The target was a sugar isomerase from Amycolatopsis orientalis.

Target sequence: MTQAKRVAKPWGEERWLVPEGSPFGFKMIVVRKGNRTSLQYHEEKEEANLVLRGEGRLIFAETPNAPRAAYPLAPGDIVRVVPGQVHRIEATADIVLIEVSTPELDDVIRLEDDTGRKHGRIQQEHHD

Starting binder: MATERERLRERLREERLDRIEELLIRIGEGAEESGASFEGFLELFMRISKDLLVGDRELEEEEEEEEEEEEEEEER

Folding the sequences together gives this model.
């Protein structure tokens, strides 16, 4: 692979650093200033994200029904998420994350989404 | 109005990100070739994460030091 697959998102983009079918997920994720990812959790996927650049906050809850809290994010922070944990990234400056995960790339349950997207893979983000 | 120096700096930040992408693709390829599991690859990634941060930060710190030195000289 000589260039990452780019997947456009309403809030920024993902750059997939390994092909689909790899035994792990590996991505560069850009969240543009003033945007935020879905408030979401995974049923099987677990992940670690390094904040390479930027600033913002992590919205986090232990389960979908637990109280939500906000934690500041800065370069060097590492965010670990295991199945069931609710998370959202809010960017106060453009954020760049590097993500390593298990390979369940369609495993996303969205609790809130600024554009009304449903669960799982959003086909328009992956079409030419 | 952005200065020409500021525009050049922005272009260089974008070029560094593309360089980091290329590096990370090679790291992922090596891990795949060696048969790494998720757990093994995560361990490798955690070991190199500081080097990624330091490399990306060094050029910005040099620019900030130059600006501070210029401001101090102007105040004298």
């Amino acid at each position: 692979m000589t260039q990452a697959k780019r997947v456009a998102k309403p809030w920024g983009e993902e750059r997939w650093l390994v092909p689909e079918g790899s035994p792990f997920g590996f991505k560069m994720i850009v969240v543009r200033k003033g945007n935020r990812t879905s408030l979401q959790y995974h049923e099987e996927k677990e992940e670690a994200n390094l904040v390479l650049r930027g600033e913002g906050r992590l919205i986090f809850a232990e389960t979908p029904n637990a109280p939500r809290a906000a934690y500041p994010l800065a370069p060097g922070d590492i965010v670990r998420v295991v199945p069931g944990q609710v998370h959202r990234i809010e960017a106060t400056a453009d954020i760049v994350l590097i993500e390593v995960s298990t390979p369940e790339l369609d495993d996303v349950i969205r609790l809130e989404d600024d554009t009304g997207r449903k669960h799982g893979r959003i086909q328009q983000e992956h079409h030419d | 109005m952005a200065t020409e120096r500021e525009r050049l700096r922005e272009r260089l930040r974008e070029e560094r990100l593309d360089r980091i992408e290329e590096l990370l693709i090679r790291i992922g390829e090596g891990a795949e070739e060696s048969g790494a599991s998720f757990e093994g690859f995560l361990e490798l990634f955690m070991r190199i994460s500081k080097d990624l941060l330091v490399g990306d930060r060094e050029l910005e710190e040099e620019e900030e030091e130059e600006e501070e030195e210029e401001e101090e000289e102007e105040e004298r």

All structures and effects on binding described here were computed rather than measured, and they may be mistaken.

The first design combined I20V+L24Y in the binder's first helix, where I20 lay against target M28 and L52, and L24 against target L17, F26 and I98. The pair was predicted to diminish binding. Valine reached only M28, while tyrosine kept all of leucine's partners. Either the shorter side chain at 20 or a bulky, hydroxyl-bearing ring on this hydrophobic patch could have been responsible.

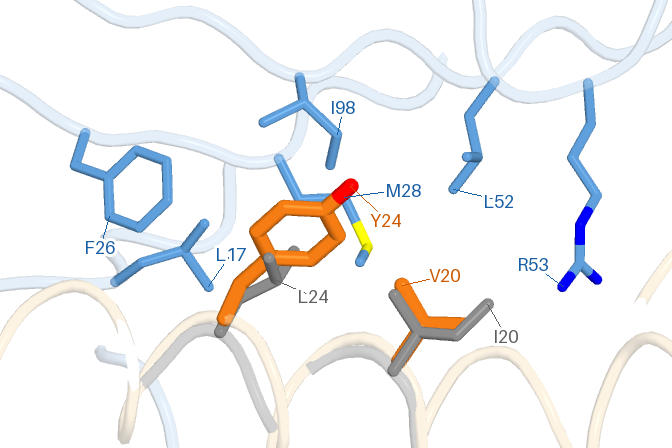
L24Y and I20V with target L17, F26, M28, L52, R53 and I98, showing old side chains in gray, new ones in orange and target residues in blue. These views use one predicted model apiece and draw its polar contacts as dashes; the text counts only contacts that most of the models share.

R16K+F41K altered both helices. Binder R16 sat near the like charge of target R53, and F41, in the second helix, rested on target F24, F26 and V100. The prediction was severely damaging. K16 only grazed R53, and K41 retained F24 alone. Putting a charge where an aromatic ring had covered hydrophobic side chains was the likelier cause.

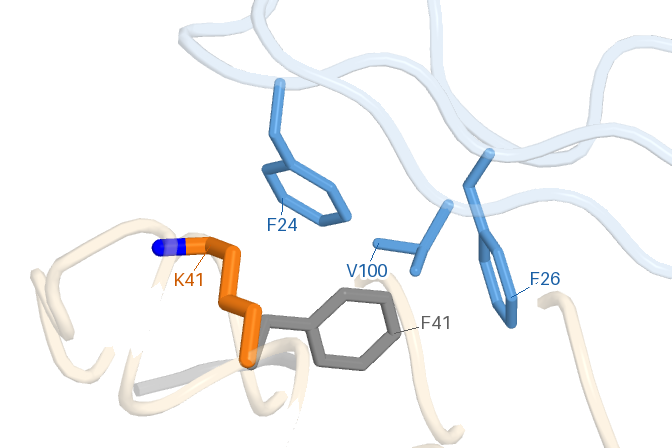
F41K beside target F24, F26 and V100.

F41Q+L42M changed the same phenylalanine along with its neighbor, which touched target V100. Predicted binding fell. Glutamine held target F24 and V100 but lost F26, and methionine left V100 for target A48 and R80. An uncharged polar group may also have been a poor match for the ring's surroundings.

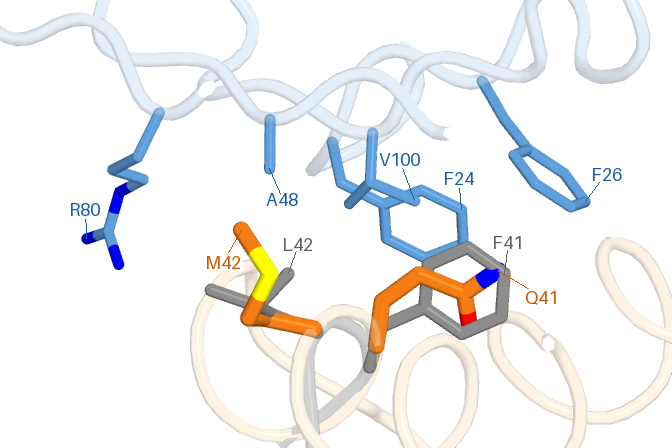
F41Q and L42M with target F24, F26, A48, R80 and V100.

In R13E+L24M, the first mutation removed an arginine that made a backbone hydrogen bond to target R53 despite their like charges, and the second replaced the leucine on target L17, F26 and I98. This was predicted to be tolerated, and the starting design remained the current lead. E13 found no stable partner on the target, while M24 kept all three contacts, as might be expected of a flexible hydrophobic residue of similar size.

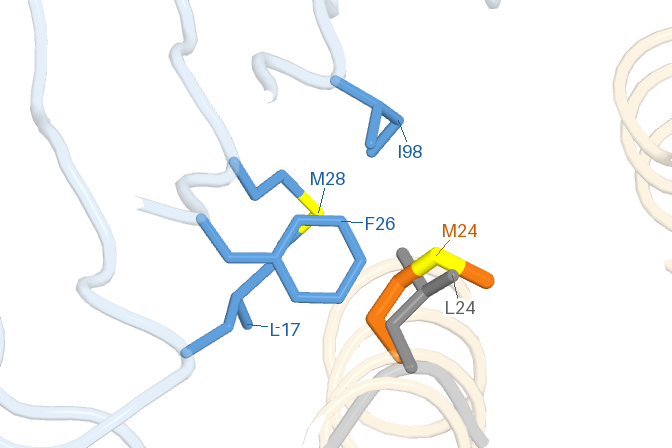
L24M among target L17, F26, M28 and I98.

Next came I25F+D56S. Binder I25, in the first helix, touched target M1, Q3, A4 and L17, and D56, in the second, formed a salt bridge with target R53. The combination was predicted to boost binding and became the current lead. Phenylalanine added target T2 to the existing contacts, and serine hydrogen-bonded to R53 while settling against target L52. Broader coverage of the target's N-terminus may have helped, as may a small, neutral residue beside L52, but the two could not be separated.

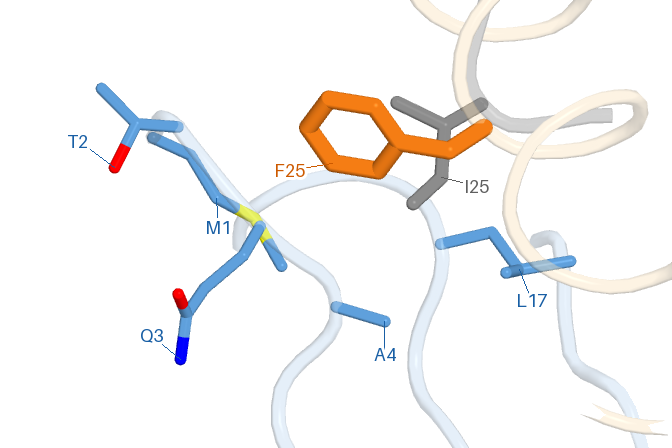
I25F against target M1, T2, Q3, A4 and L17.

L24I+F41M exchanged two hydrophobic residues, the leucine on target L17, F26 and I98 and the phenylalanine on target F24, F26 and V100. Binding was predicted to diminish sharply. The binder shifted on the target, and I24 traded target L17 for L52, although M41 kept the ring's partners. Hydrophobicity alone was apparently insufficient: isoleucine branches close to the backbone, and methionine lacks a flat aromatic face.

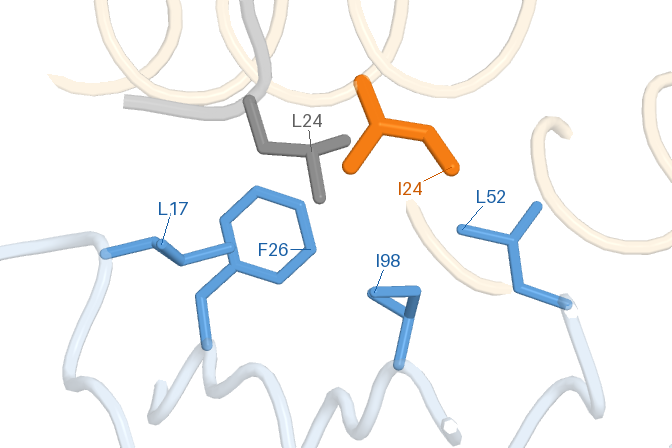
L24I with target L17, F26, L52 and I98.

D18V+E63H removed two binder acids. D18, in the first helix, paired with target R6 and R15, and E63, in the second, with target R53. The modelled effect was neutral, leaving the current lead in place. Valine scarcely reached the arginines and histidine made no lasting contact. These salt bridges seemed dispensable, perhaps because other binder acids served the same arginines.

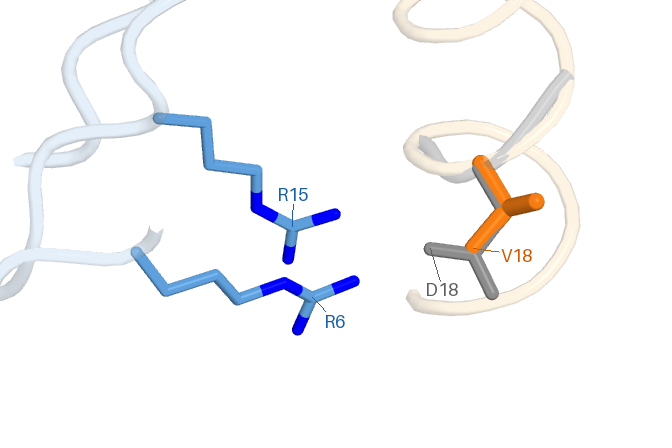
D18V near target R6 and R15.

F38H+E60S lay within the second helix, where F38 covered target E46, V100, S101 and T102, and E60 leaned on target R53 and formed a salt bridge with it. These mutations were predicted to be damaging. Histidine touched target F24, S101 and T102 but lost E46 and V100, while serine hydrogen-bonded to R53. The smaller, more polar ring probably covered its site less well, though the change at 60 may have contributed.

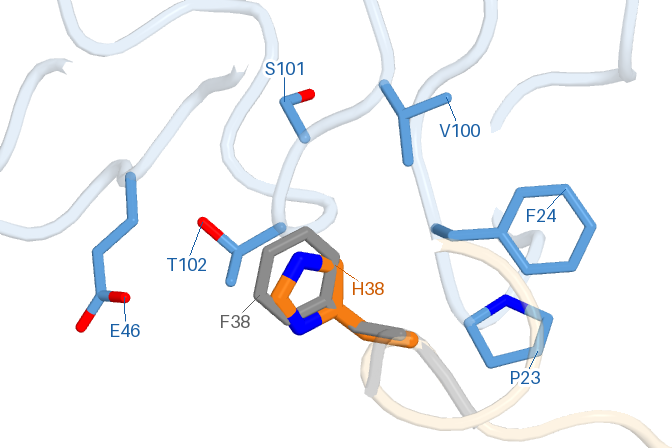
F38H with target P23, F24, E46, V100, S101 and T102.

I20K+E32D involved the isoleucine on target M28 and L52 and a first-helix glutamate that touched target P19 and hydrogen-bonded to target S22. The result was weaker predicted binding. Lysine kept both contacts, and aspartate kept the hydrogen bond but lost P19. A charge beside two hydrophobic residues was a plausible cost, with the shorter reach at 32 another possibility.

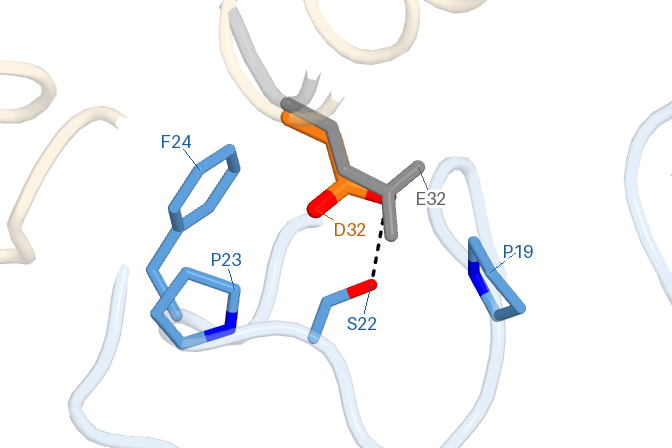
E32D beside target P19, S22, P23 and F24.

In L17R+F41Y, the binder's L17 had contacted target V96 from the first helix, and F41 had its usual partners, target F24, F26 and V100. A large loss of binding was predicted. Arginine reached target V30 and formed a salt bridge with target D94, and tyrosine preserved the ring contacts. However, binder L42 lost target V100 and binder F45 lost target F26. The added hydroxyl may have disturbed this cluster, or the new salt bridge may have been a poor exchange for leucine's hydrophobic contact.

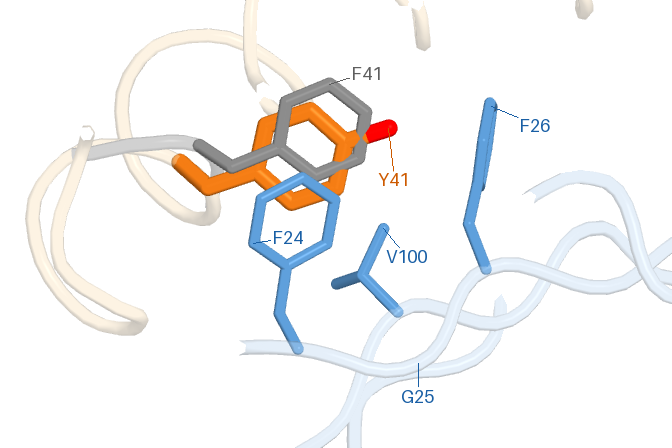
F41Y with target F24, G25, F26 and V100.

L24M+E60P revisited the leucine on target L17, F26 and I98 and the glutamate paired with target R53. Together they were predicted to be tolerated, without displacing the current lead. Methionine again reproduced leucine's contacts. Proline made no stable contact, and binder E63 also lost its salt bridge to R53, suggesting that this stretch of the second helix contributed little that was essential.

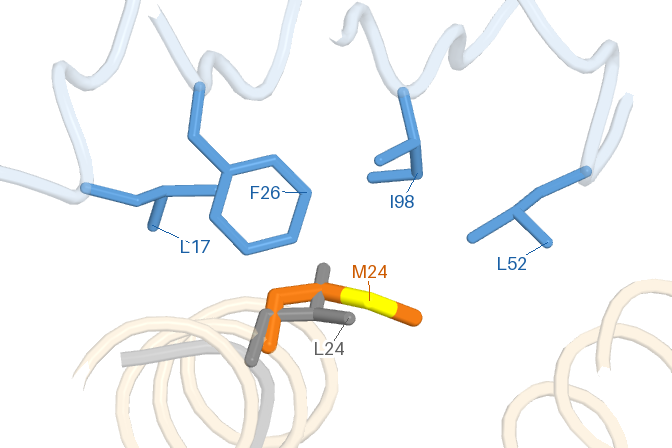
L24M with target L17, F26, L52 and I98.

E21W+L24V changed adjacent turns of the first helix. E21 touched target A4 and R15 and formed salt bridges with target R6 and R15, while L24 occupied its hydrophobic patch. The pair was predicted to be highly damaging. Tryptophan spread over target A4, R15, W16, L17 and M28 but gave up both salt bridges, and valine lost target F26. The extra surface apparently could not make up for lost charge pairing, a shorter branched residue at 24, or both.

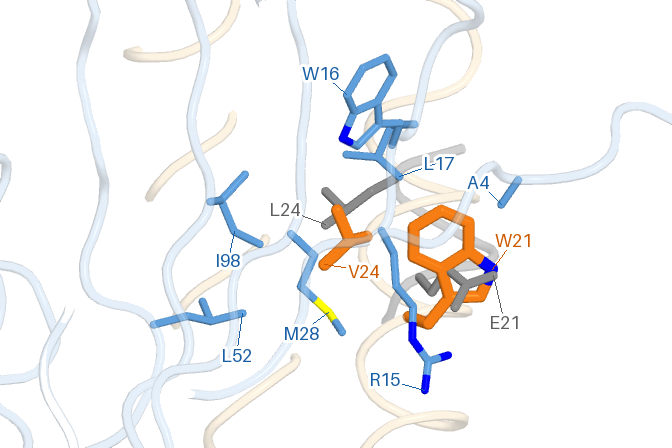
E21W and L24V with target A4, R15, W16, L17, M28, L52 and I98.

D18P+E60K replaced the aspartate paired with target R6 and R15 and the glutamate paired with target R53. This was predicted to diminish binding. Neither new residue held a contact, and binder E14 lost its salt bridge to R15. Since losing either acid had been tolerated before, the likelier explanations were proline distorting the first helix or lysine bringing positive charge near R53.

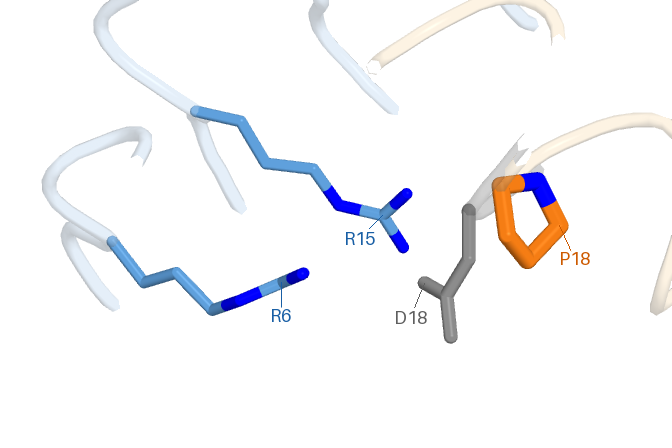
D18P near target R6 and R15.

L52F+S56A sat in the second helix. The binder's L52 only brushed the target's own L52, while S56 rested on that target residue and hydrogen-bonded to target R53. The model predicted a damaging effect. Phenylalanine gained no further contact, and alanine stayed on target L52 but lost the hydrogen bond. That pointed to a useful role for the serine hydroxyl, although the added bulk at 52 could not be excluded.

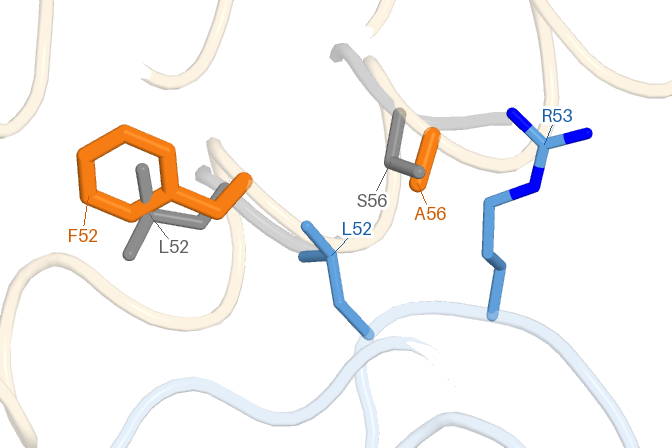
S56A and L52F beside target L52 and R53.

F38I+E60D returned to the ring on target E46, V100, S101 and T102 and the glutamate on target R53. Predicted binding dropped steeply. Aspartate preserved the salt bridge, whereas isoleucine, like histidine before it, touched target F24, S101 and T102 and lost E46 and V100. As position 60 had accepted even proline, the missing phenyl ring was the more probable cause.

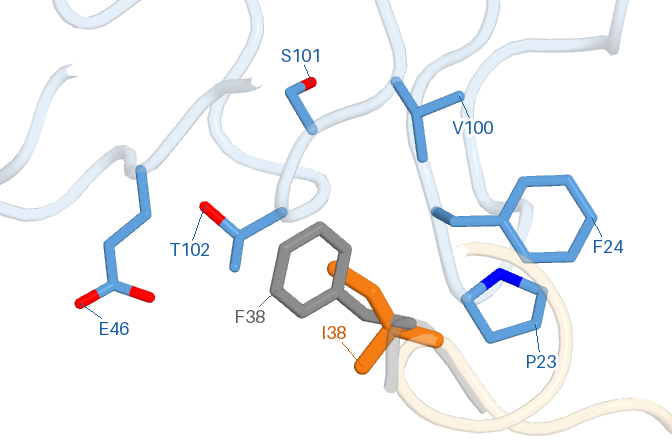
F38I with target P23, F24, E46, V100, S101 and T102.

E60Q+E67L neutralized two second-helix glutamates, of which E60 paired with target R53 and E67 had no stable contact. The change was predicted to be advantageous and was carried forward as the current lead. Glutamine still lay against R53, without a salt bridge, and leucine stayed clear of the target. Elsewhere, binder R13 came to rest on R53, and binder S56 hydrogen-bonded to the backbone of target L52. These adjustments may have helped, but the contacts did not show which mutation mattered.

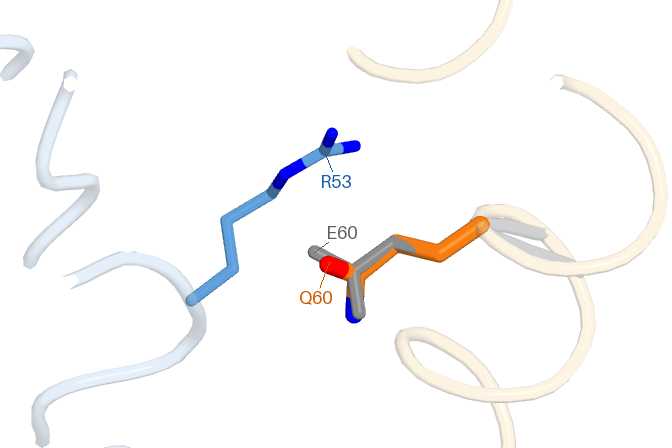
E60Q beside target R53.

R19I+S37G changed a first-helix arginine with no consistent target contact and a serine in the loop between the helices that grazed target F24. The design was predicted to be tolerated and was not adopted. Isoleucine also made no contact, and glycine only skimmed target P23 and F24, consistent with both positions being peripheral.

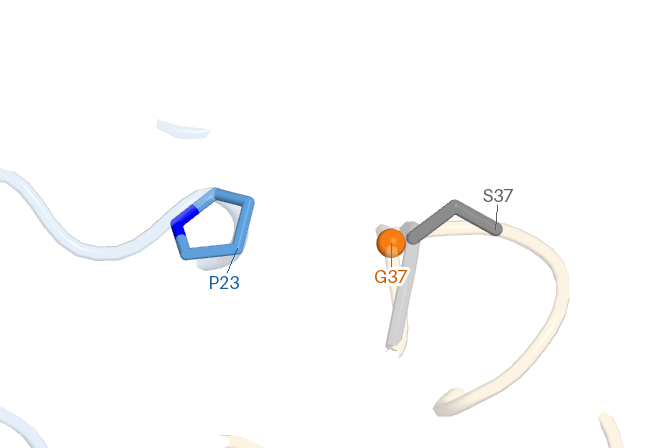
S37G near target P23.

F25M+E32K replaced the ring on target M1, T2, Q3, A4 and L17 and the glutamate on target P19 and S22. Predicted binding was essentially unchanged, so the current lead stood. Methionine gave up M1 and T2, while lysine lost the hydrogen bond to S22 but lay along target V18, P19, S22 and F24. Either those lost contacts mattered little or lysine's long side chain compensated for them.

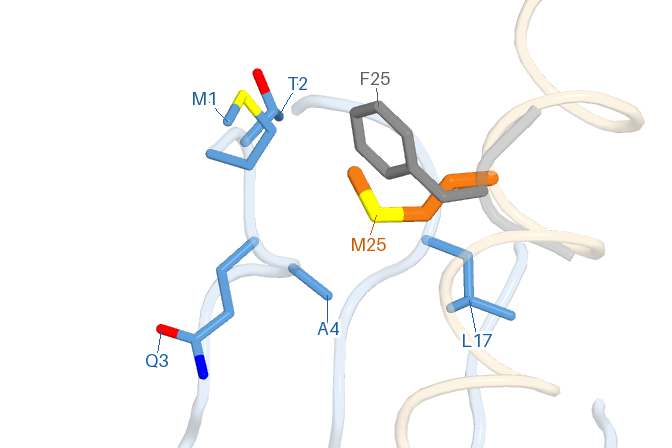
F25M against target M1, T2, Q3, A4 and L17.

In the current lead, binder R13 touched target R53 and formed a salt bridge with target D94, and binder E63 paired with R53. Changing both, in R13H+E63D, was predicted to be damaging. Histidine hardly reached D94, aspartate held no contact, and binder S56 lost its hydrogen bond to the target backbone. Both positions had accepted substitutions earlier, so their value may have depended on context; R13, for instance, had lacked the D94 salt bridge in the starting design.

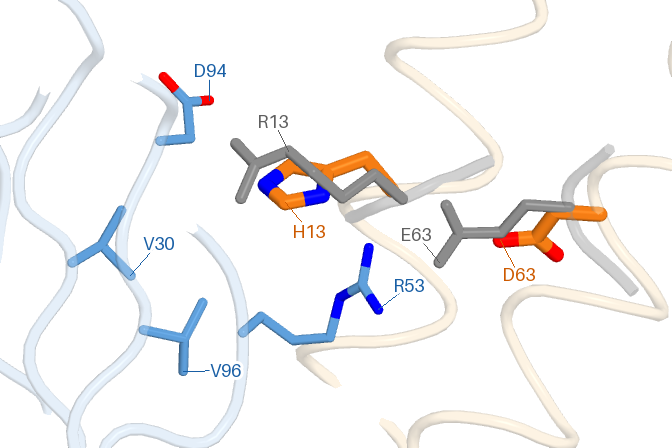
R13H and E63D with target V30, R53, D94 and V96.

The best design overall carried I25F+D56S+E60Q+E67L. It was predicted to bind far better than the starting design, with a confidently modelled interface.

Final binder: MATERERLRERLREERLDRIEELLFRIGEGAEESGASFEGFLELFMRISKDLLVGSRELQEEEEEELEEEEEEEER

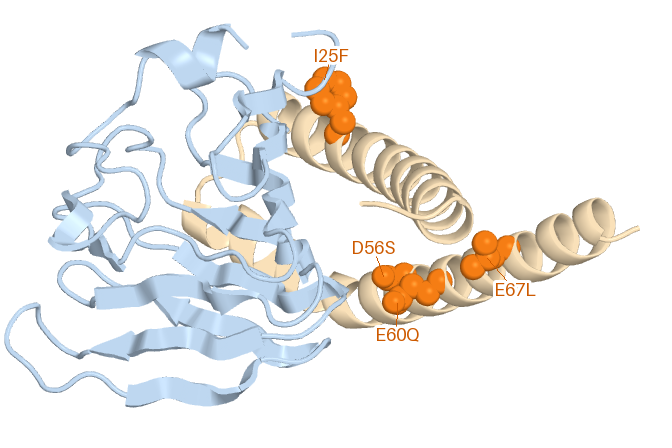
The final complex, with the target in pale blue, the binder in pale orange and side chains that differ from the start as orange spheres.

Because mutations came in pairs, preferences at single positions remained inferences. The predictions chiefly favored hydrophobic coverage of the target's strands and the neighboring F24. Phenylalanine was preferred at binder 38 and 41, over target F24, F26 and V100, and every design replacing either ring fared worse. Binder 24 suited leucine or methionine against target L17, F26 and I98, while 17 and 20 were best left as leucine and isoleucine. Binder F45, M46 and L53 extended this surface but were never varied. At the target's N-terminus, binder 25 accommodated phenylalanine or methionine.

Around that core, the predictions favored keeping glutamate at binder 21 facing target R6 and R15, serine at 56 beside target L52, and arginine at 13 once it reached target D94. Glutamine served at 60, and salt bridges from binder 18, 60 and 63 appeared optional. The changes they suggested avoiding were charged or polar groups on the hydrophobic face, tyrosine or beta-branched residues at 24, and proline within the first helix.